Client: The target is a bacterial nucleotidyl transferase of the AbiEii/AbiGii toxin family.

Target sequence: MDEQLEFVKLIASRLDSAGILYMMTGSMAMAIYSIPRMTRDIDLVVEVTPADVDKIVGLFSEDCYIDHDSVRQAVHAHGMFNIIHNDWVIKADFIIRKNDAYRREEFARRQKIDIENVTISVVAAEDLILSKLVWGKRSRSELQLRDVRQMISTVSELDWKYMQKWATILGIDDLLRKAKGKNE

Starting binder: MKTYKPKLKLNGKTFNFVLTPDDNGGSIHPVNFPEDELTMEEYREVLKFMMKYPKDLGYKLKQIFNFDRDIY

Here is the predicted structure of the unmutated complex.
Amino acid sequence: MDEQLEFVKLIASRLDSAGILYMMTGSMAMAIYSIPRMTRDIDLVVEVTPADVDKIVGLFSEDCYIDHDSVRQAVHAHGMFNIIHNDWVIKADFIIRKNDAYRREEFARRQKIDIENVTISVVAAEDLILSKLVWGKRSRSELQLRDVRQMISTVSELDWKYMQKWATILGIDDLLRKAKGKNE
Amino acid sequence: MKTYKPKLKLNGKTFNFVLTPDDNGGSIHPVNFPEDELTMEEYREVLKFMMKYPKDLGYKLKQIFNFDRDIY
Repeated sequence: MDEQLEFVKLIASRLDSAGILYMMTGSMAMAIYSIPRMTRDIDLVVEVTPADVDKIVGLFSEDCYIDHDSVRQAVHAHGMFNIIHNDWVIKADFIIRKNDAYRREEFARRQKIDIENVTISVVAAEDLILSKLVWGKRSRSELQLRDVRQMISTVSELDWKYMQKWATILGIDDLLRKAKGKNE
Repeated sequence: MKTYKPKLKLNGKTFNFVLTPDDNGGSIHPVNFPEDELTMEEYREVLKFMMKYPKDLGYKLKQIFNFDRDIY
């Protein structure tokens, strides 16, 4: 666990020094709001352009696996690429931010938190909930619903009007209602 | 094209994968993973296997898919 946190701090610091905007998300981000489960990967959304490809590769190539062609393809297609720390053997997934209205709003709402003297940008609790429900609908995964219920029970002062608005647009009204009704 | 379905056995568990390489290399992803939570040692061994297997077959490594992808 300490090495995962050190890798998060390393990634955040290097991206910040290079002026690359990012947002920590996924199950590792859930540790901020609730109890994390099984996943050991680090997931980040980044806002980048093709001009940033060489810079990204250069930030990590000395101590991480990173494939230049994979970064270039991910940036072009708004996909994803991996890096893996050579010594720690921990994978971080860089997801290129998609340009649809929800993903732009989610990214704009990212929160800053301080972890051991490093400021980390992280997905807002409401948006992590919405994202897990969207994924759970597509994958039929009960793990995502369980995670959402834990977050609802743990996080105070959720903006339900905001979540309901986007749940309607994203077609997950039923899932959000189901998660709220069984959060005990 | 060829499809490879390697297996990795750890601690009495079997981890199944699919690799379908193309002209640009290979991306390997999990199939029917055990539901038990991975220890950190198991995570690292699985990750090392996913990194090594395509390269051992002569394919450039591309993407390593998540074991439990949450979003996107």

Consultant: All structures and binding outcomes here are computed predictions, not measurements.

Client: Binder Asp70 hydrogen-bonds to target Ser27 and forms salt bridges with Arg37 and Lys132, close to the like-charged Asp147. Which way does aspartate 70 to glutamate shift affinity?

Consultant: Neither way; predicted affinity is about unchanged, and the starting design remains the incumbent. Glu70 has no stable partner, suggesting that the aspartate's contacts add little overall.

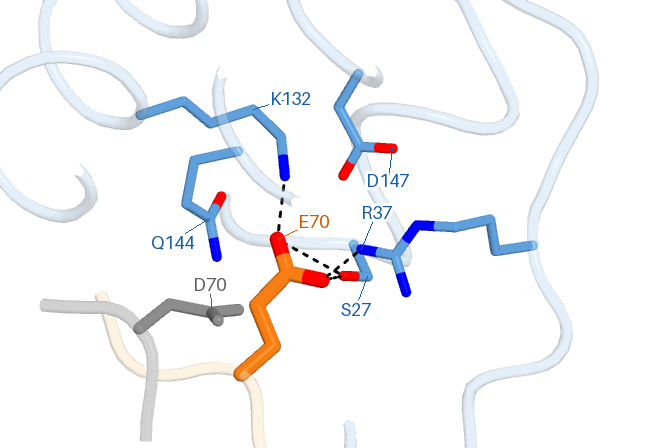
Aspartate 70 to glutamate, with the old side chain gray, the new one orange, and target residues including Ser27, Arg37 and Lys132 blue. The close-ups each come from a single predicted structure, whose polar contacts are dashed; the text follows the consensus of the predictions, so the two can differ.

Client: In the binder's helix, Tyr43 hydrogen-bonds to target Asp41 and the Lys91 backbone, Leu47 rests against target Ile84, Val89, Ile90 and Lys91, and Lys48 touches target Val89. How would you classify tyrosine 43 to threonine, leucine 47 to tyrosine and lysine 48 to asparagine together?

Consultant: Affinity-reducing, by prediction. No reliable bound arrangement emerges. The helix may lose its fit, but no single mutation can be blamed.

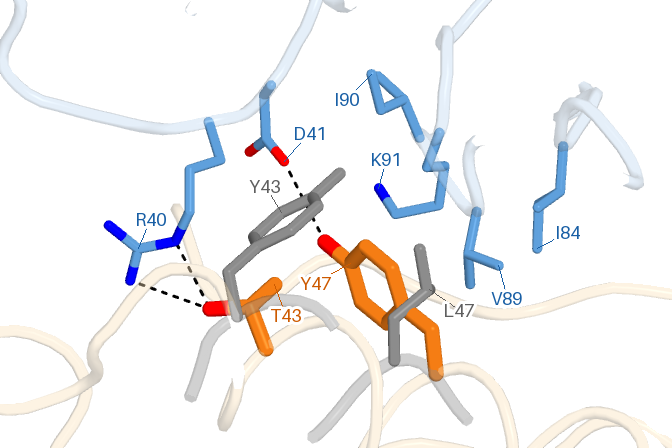
Leucine 47 to tyrosine and tyrosine 43 to threonine, with target Asp41, Ile84, Val89 and Ile90.

Client: The binder's strand residue Ile64 lies against target Lys91 and bonds through its backbone to Asn82. Is isoleucine 64 to lysine a stronger or weaker candidate?

Consultant: Weaker, the model suggests. Lys64 meets target Met80 instead, and the binder's helix loses some packing against target Ile84 and Ile90. A positive charge may be unwelcome beside target Lys91.

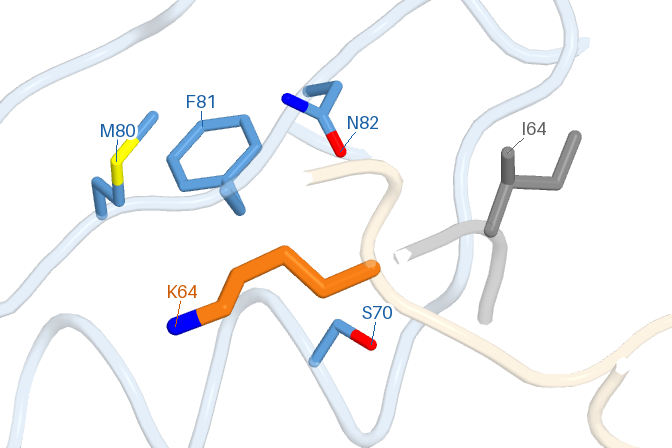
Isoleucine 64 to lysine, with target Met80, Phe81 and Asn82.

Client: Glu37, in a binder loop, touches target Met38. Where does glutamate 37 to valine move affinity?

Consultant: Upward, by prediction, so this variant becomes the incumbent. Val37 keeps that contact, and the backbone of binder Lys62 gains a hydrogen bond to target Ser70. A nonpolar side chain plausibly suits methionine better than a charged one.

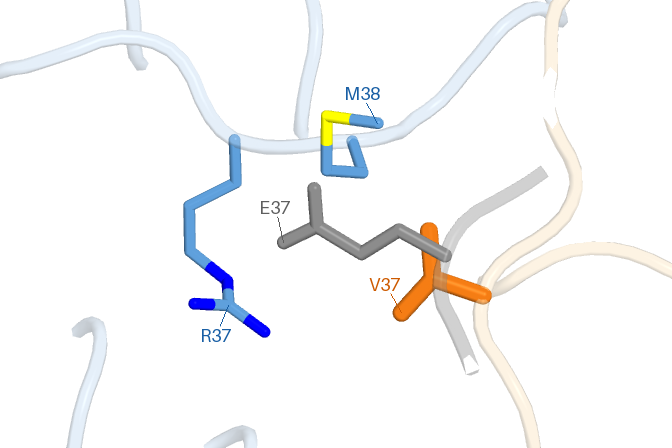
Glutamate 37 to valine, with target Arg37 and Met38.

Client: How would you classify leucine 47 to glutamine, where the binder covers target Ile84, Val89, Ile90 and Lys91?

Consultant: As reducing predicted affinity. Gln47 retains only target Lys91, probably because a polar amide is a poor match for the hydrophobic patch.

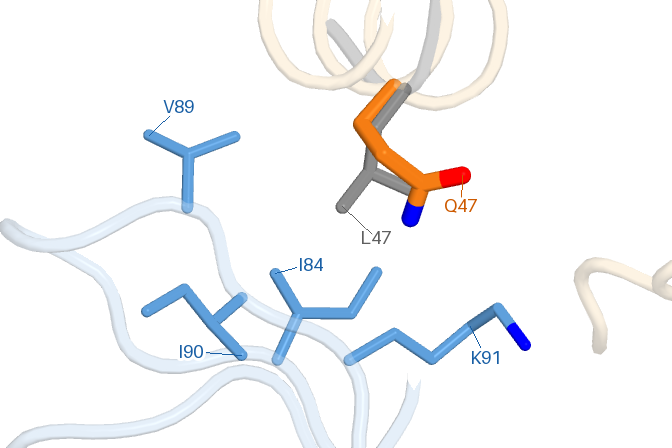
Leucine 47 to glutamine, with target Ile84, Val89, Ile90 and Lys91.

Client: Binder Met40 touches target Arg40 and Ile90, Lys60 pairs with target Asp67 and Asp69, and Tyr72 meets target Val45, Ile95 and Arg103. Do methionine 40 to glutamate, lysine 60 to histidine and tyrosine 72 to threonine make a stronger or weaker candidate?

Consultant: A far weaker one in the prediction, and the binder shifts position. Glu40 forms a salt bridge with target Arg40, but His60 has no lasting contact and Thr72 only grazes target Arg103. Lost charge pairing and packing may together outweigh the gain.

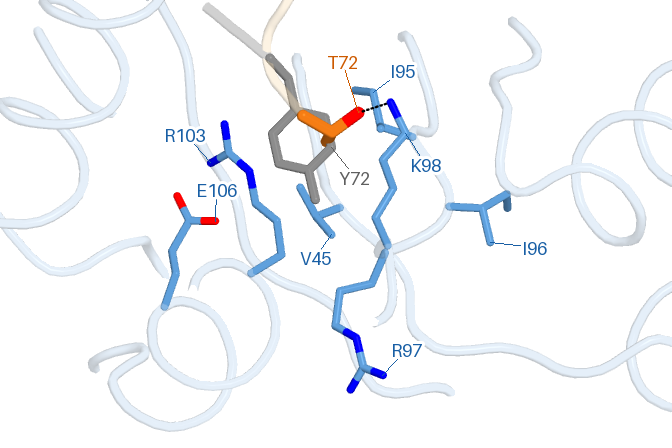
Tyrosine 72 to threonine, with target Val45, Ile95 and Arg103.

Client: The binder's loop residue Phe33 has no consistent target contact. Which way does phenylalanine 33 to tyrosine shift affinity?

Consultant: Upward; affinity is expected to rise, and the mutation joins the incumbent. Tyr33 has no consistent contact either. Elsewhere, binder Met40, Phe65 and Asn66 gain contacts with target Gln4, Met80 and Asp93, respectively, while those with target Met38 and Ser70 from binder Val37 and Lys62 disappear. The contacts offer no clear explanation.

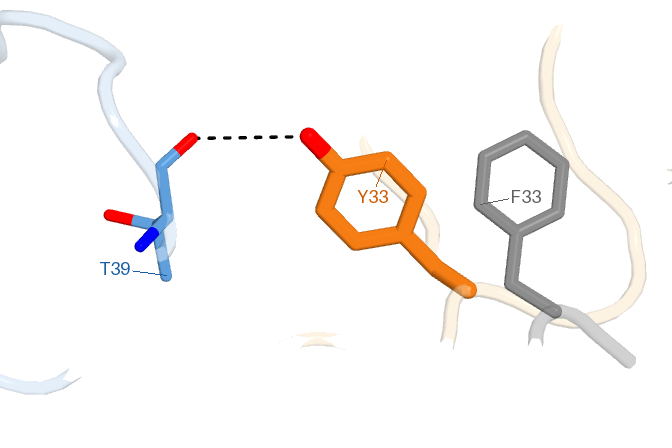
Phenylalanine 33 to tyrosine, with target Thr39.

Client: Binder Leu47 still sits on the patch around target Ile84 and Ile90. What class does leucine 47 to tryptophan fall into?

Consultant: Strongly affinity-reducing, as modelled, with no dependable placement of the binder. Taken with the glutamine result, this suggests that the site needs both nonpolar character and moderate size.

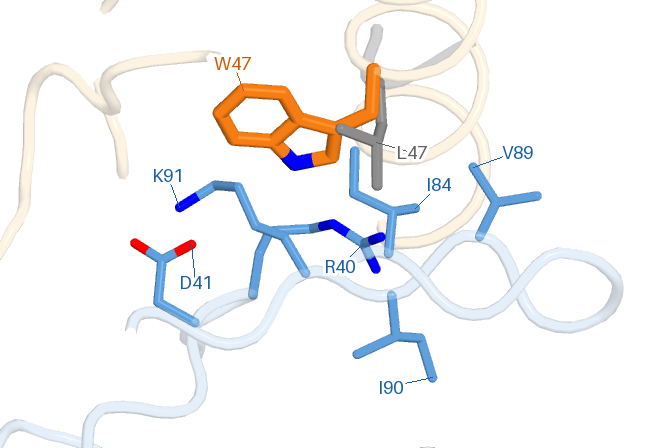
Leucine 47 to tryptophan, with target Ile84, Val89, Ile90 and Lys91.

Client: In the incumbent, Asp70 only brushes target Trp135. Is aspartate 70 to proline stronger or weaker?

Consultant: Neither; predicted binding seems equivalent, so aspartate stays. Pro70 makes the same glancing contact. As with glutamate, the side chain here appears to matter little.

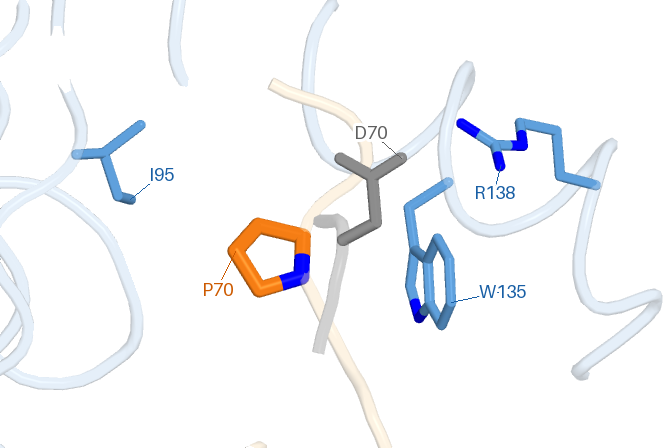
Aspartate 70 to proline, with target Ile95, Trp135 and Arg138.

Client: The binder's loop residue Leu38 lightly touches target Arg40. Where does leucine 38 to asparagine take affinity?

Consultant: Downward, by prediction. Asn38 makes no stable contact, and packing is lost between binder Met40 and target Arg40, and between binder Tyr43 and target Asp41. Leucine may help position the start of the helix.

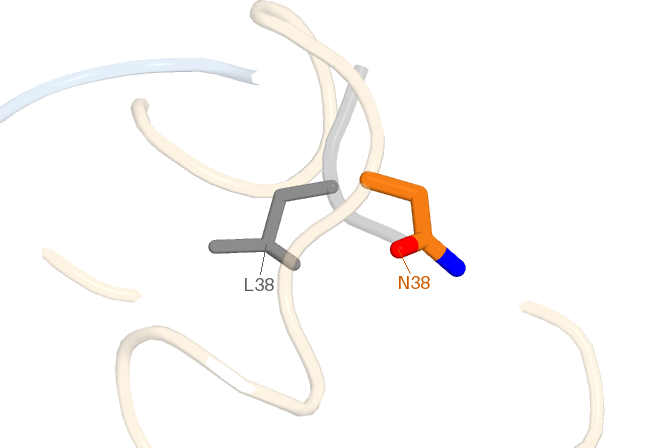
Leucine 38 to asparagine, with no target residue near enough to draw.

Client: Binder Lys62 bonds through its backbone to target Tyr65, Gln63 contacts target Ser70 and Met80, and Arg69 grazes that same methionine. How would you classify lysine 62 to leucine, glutamine 63 to methionine and arginine 69 to lysine together?

Consultant: Affinity-enhancing in the model, and all three enter the incumbent. The Leu62 backbone bonds to target Ser70, Met63 lies against target Met80, and Lys69 forms salt bridges with target Asp41, Asp43 and Asp93, despite the target's nearby Lys91. Reaching this acidic cluster may help, though the mutations' effects cannot be separated.

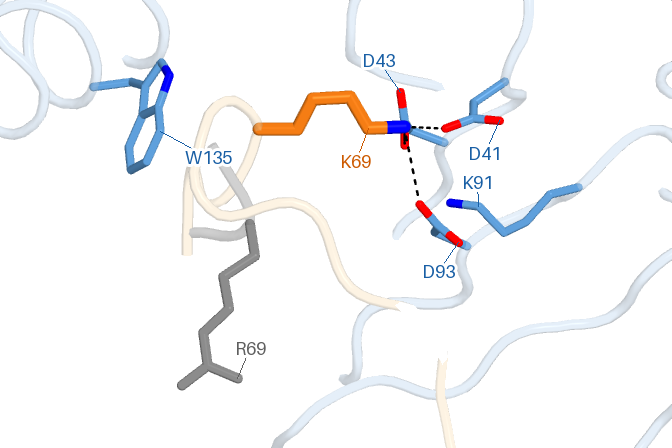
Arginine 69 to lysine, with target Asp41, Asp43, Lys91 and Asp93.

Client: Arg44, in the binder's helix, pairs with target Glu3, hydrogen-bonds to the Trp88 backbone and touches Val89. Is arginine 44 to lysine stronger or weaker?

Consultant: Neither, as predicted binding is similar, and arginine stays. Lys44 reproduces those contacts, so either long, positive side chain seems adequate.

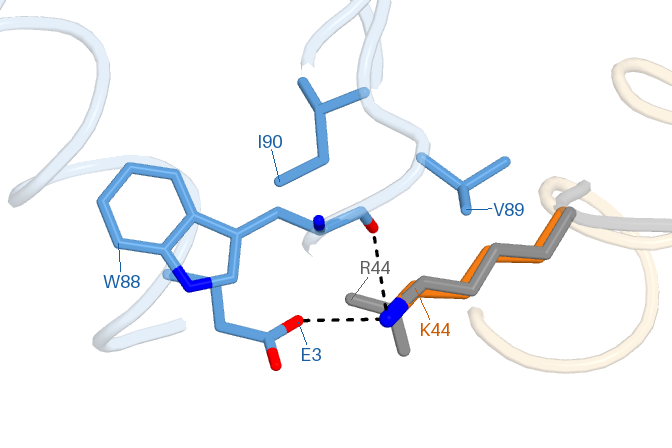
Arginine 44 to lysine, with target Glu3, Trp88 and Val89.

Client: Binder Ile64 still contacts target Asn82 and Lys91. Which way does isoleucine 64 to arginine shift affinity?

Consultant: Downward; predicted affinity drops sharply. Arg64 scarcely reaches target Asn82, and binder Leu62 loses its bond to target Ser70. As with lysine, a long, positive side chain seems to unseat the strand.

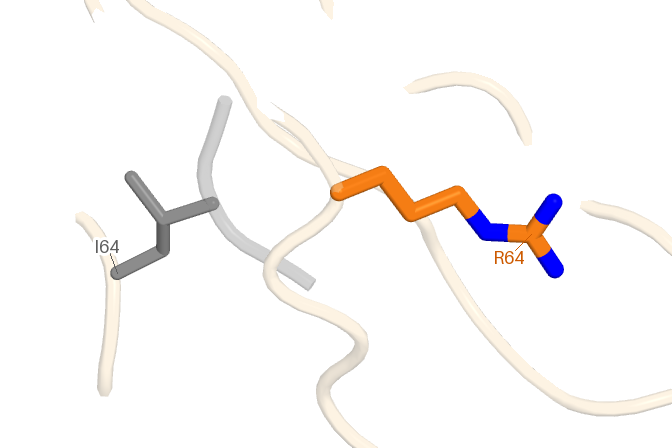
Isoleucine 64 to arginine, with no target residue near enough to draw.

Client: Binder Lys69 pairs with target Asp41, Asp43 and Asp93. How would you classify lysine 69 to tyrosine?

Consultant: Neutral by prediction, so lysine stays. Tyr69 rests against target Thr25 and Ile95 instead. That packing may compensate for the salt bridges, or they may matter less than they appear to.

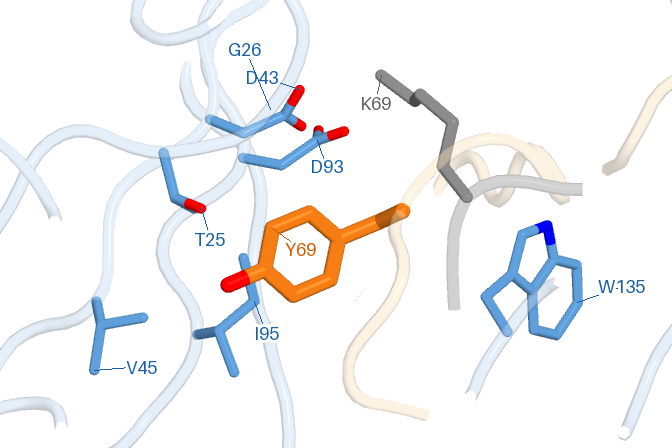
Lysine 69 to tyrosine, with target Thr25, Asp43, Asp93 and Ile95.

Client: Binder Glu35 and Tyr43 both lie against target Arg40 and Asp41, the tyrosine also engaging Ile90 and Lys91, while binder Thr39 skims target Arg40. Do glutamate 35 to alanine, threonine 39 to aspartate and tyrosine 43 to aspartate give a stronger or weaker candidate?

Consultant: Much weaker, the model indicates. Ala35 and Asp39 have no steady partners. Asp43 forms a salt bridge with target Arg40 but lacks the tyrosine's hydrogen bonds and its contact with target Ile90. Losing the tyrosine is a plausible cause, though no variant isolates it.

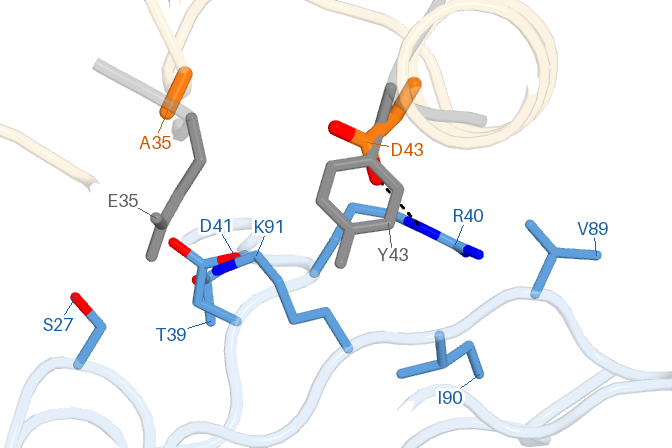
Tyrosine 43 to aspartate and glutamate 35 to alanine, with target Arg40, Asp41, Ile90 and Lys91.

Client: Binder Asp36 pairs with target Arg37, Lys48 touches target Val89, and Lys69 engages the target's acidic cluster. Where do aspartate 36 to serine, lysine 48 to glutamate and lysine 69 to glycine move affinity?

Consultant: Downward; affinity is expected to fall. Glu48 still touches target Val89, but Ser36 and Gly69 hold no stable contacts. The lost salt bridges may be responsible, even though binder Asp70 now pairs with target Arg37. Unlike tyrosine, glycine offers no packing in exchange.

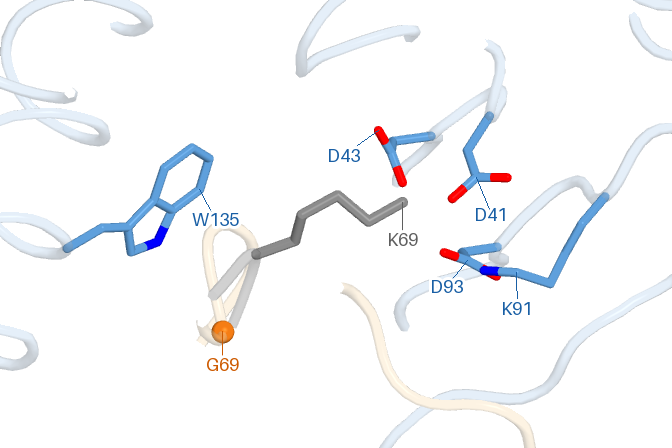
Lysine 69 to glycine, with target Asp41, Asp43 and Asp93.

Client: Which design is best overall?

Consultant: The incumbent carrying glutamate 37 to valine, phenylalanine 33 to tyrosine, lysine 62 to leucine, glutamine 63 to methionine and arginine 69 to lysine. Its predicted binding is far better than the starting design's, and its interface is modelled with confidence.

Final sequence: MKTYKPKLKLNGKTFNFVLTPDDNGGSIHPVNYPEDVLTMEEYREVLKFMMKYPKDLGYKLLMIFNFDKDIY

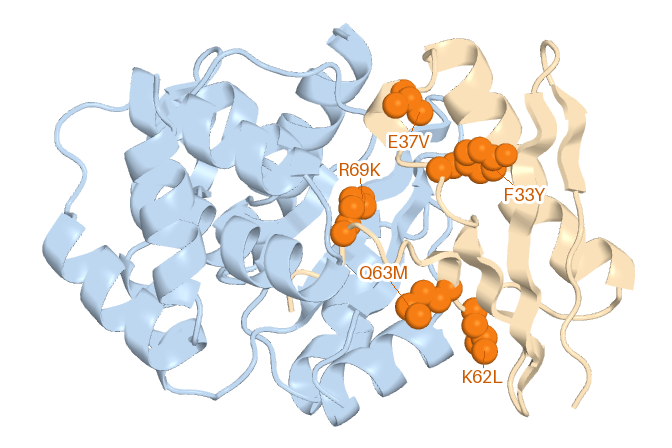
The final complex, with the target pale blue, the binder pale orange and the mutated side chains as orange spheres.

Client: What does this target want from a binder?

Consultant: The predictions favor a helix with a medium-sized hydrophobic residue, Leu47, over target Ile84, Val89 and Ile90. Beside it, arginine or lysine at binder position 44 suits target Glu3, and Tyr43 supplies a ring and hydrogen bonds, though its evidence comes from combined mutations. They also favor keeping binder Leu38 before the helix and Ile64 against target Asn82 and Lys91.

In the binder's loops, Val37 and Tyr33 each help, for uncertain reasons. Leu62, Met63 and Lys69 are favored as a group, with tyrosine about as good at 69, while position 70 is tolerant. Binder Asp36, Lys60 and Tyr72 look worth keeping, although none is changed alone.

The predictions argue against polar or bulky residues at binder position 47, positive charge at 64 and asparagine at 38. They also disfavor the variants that give up packing for a salt bridge to target Arg40.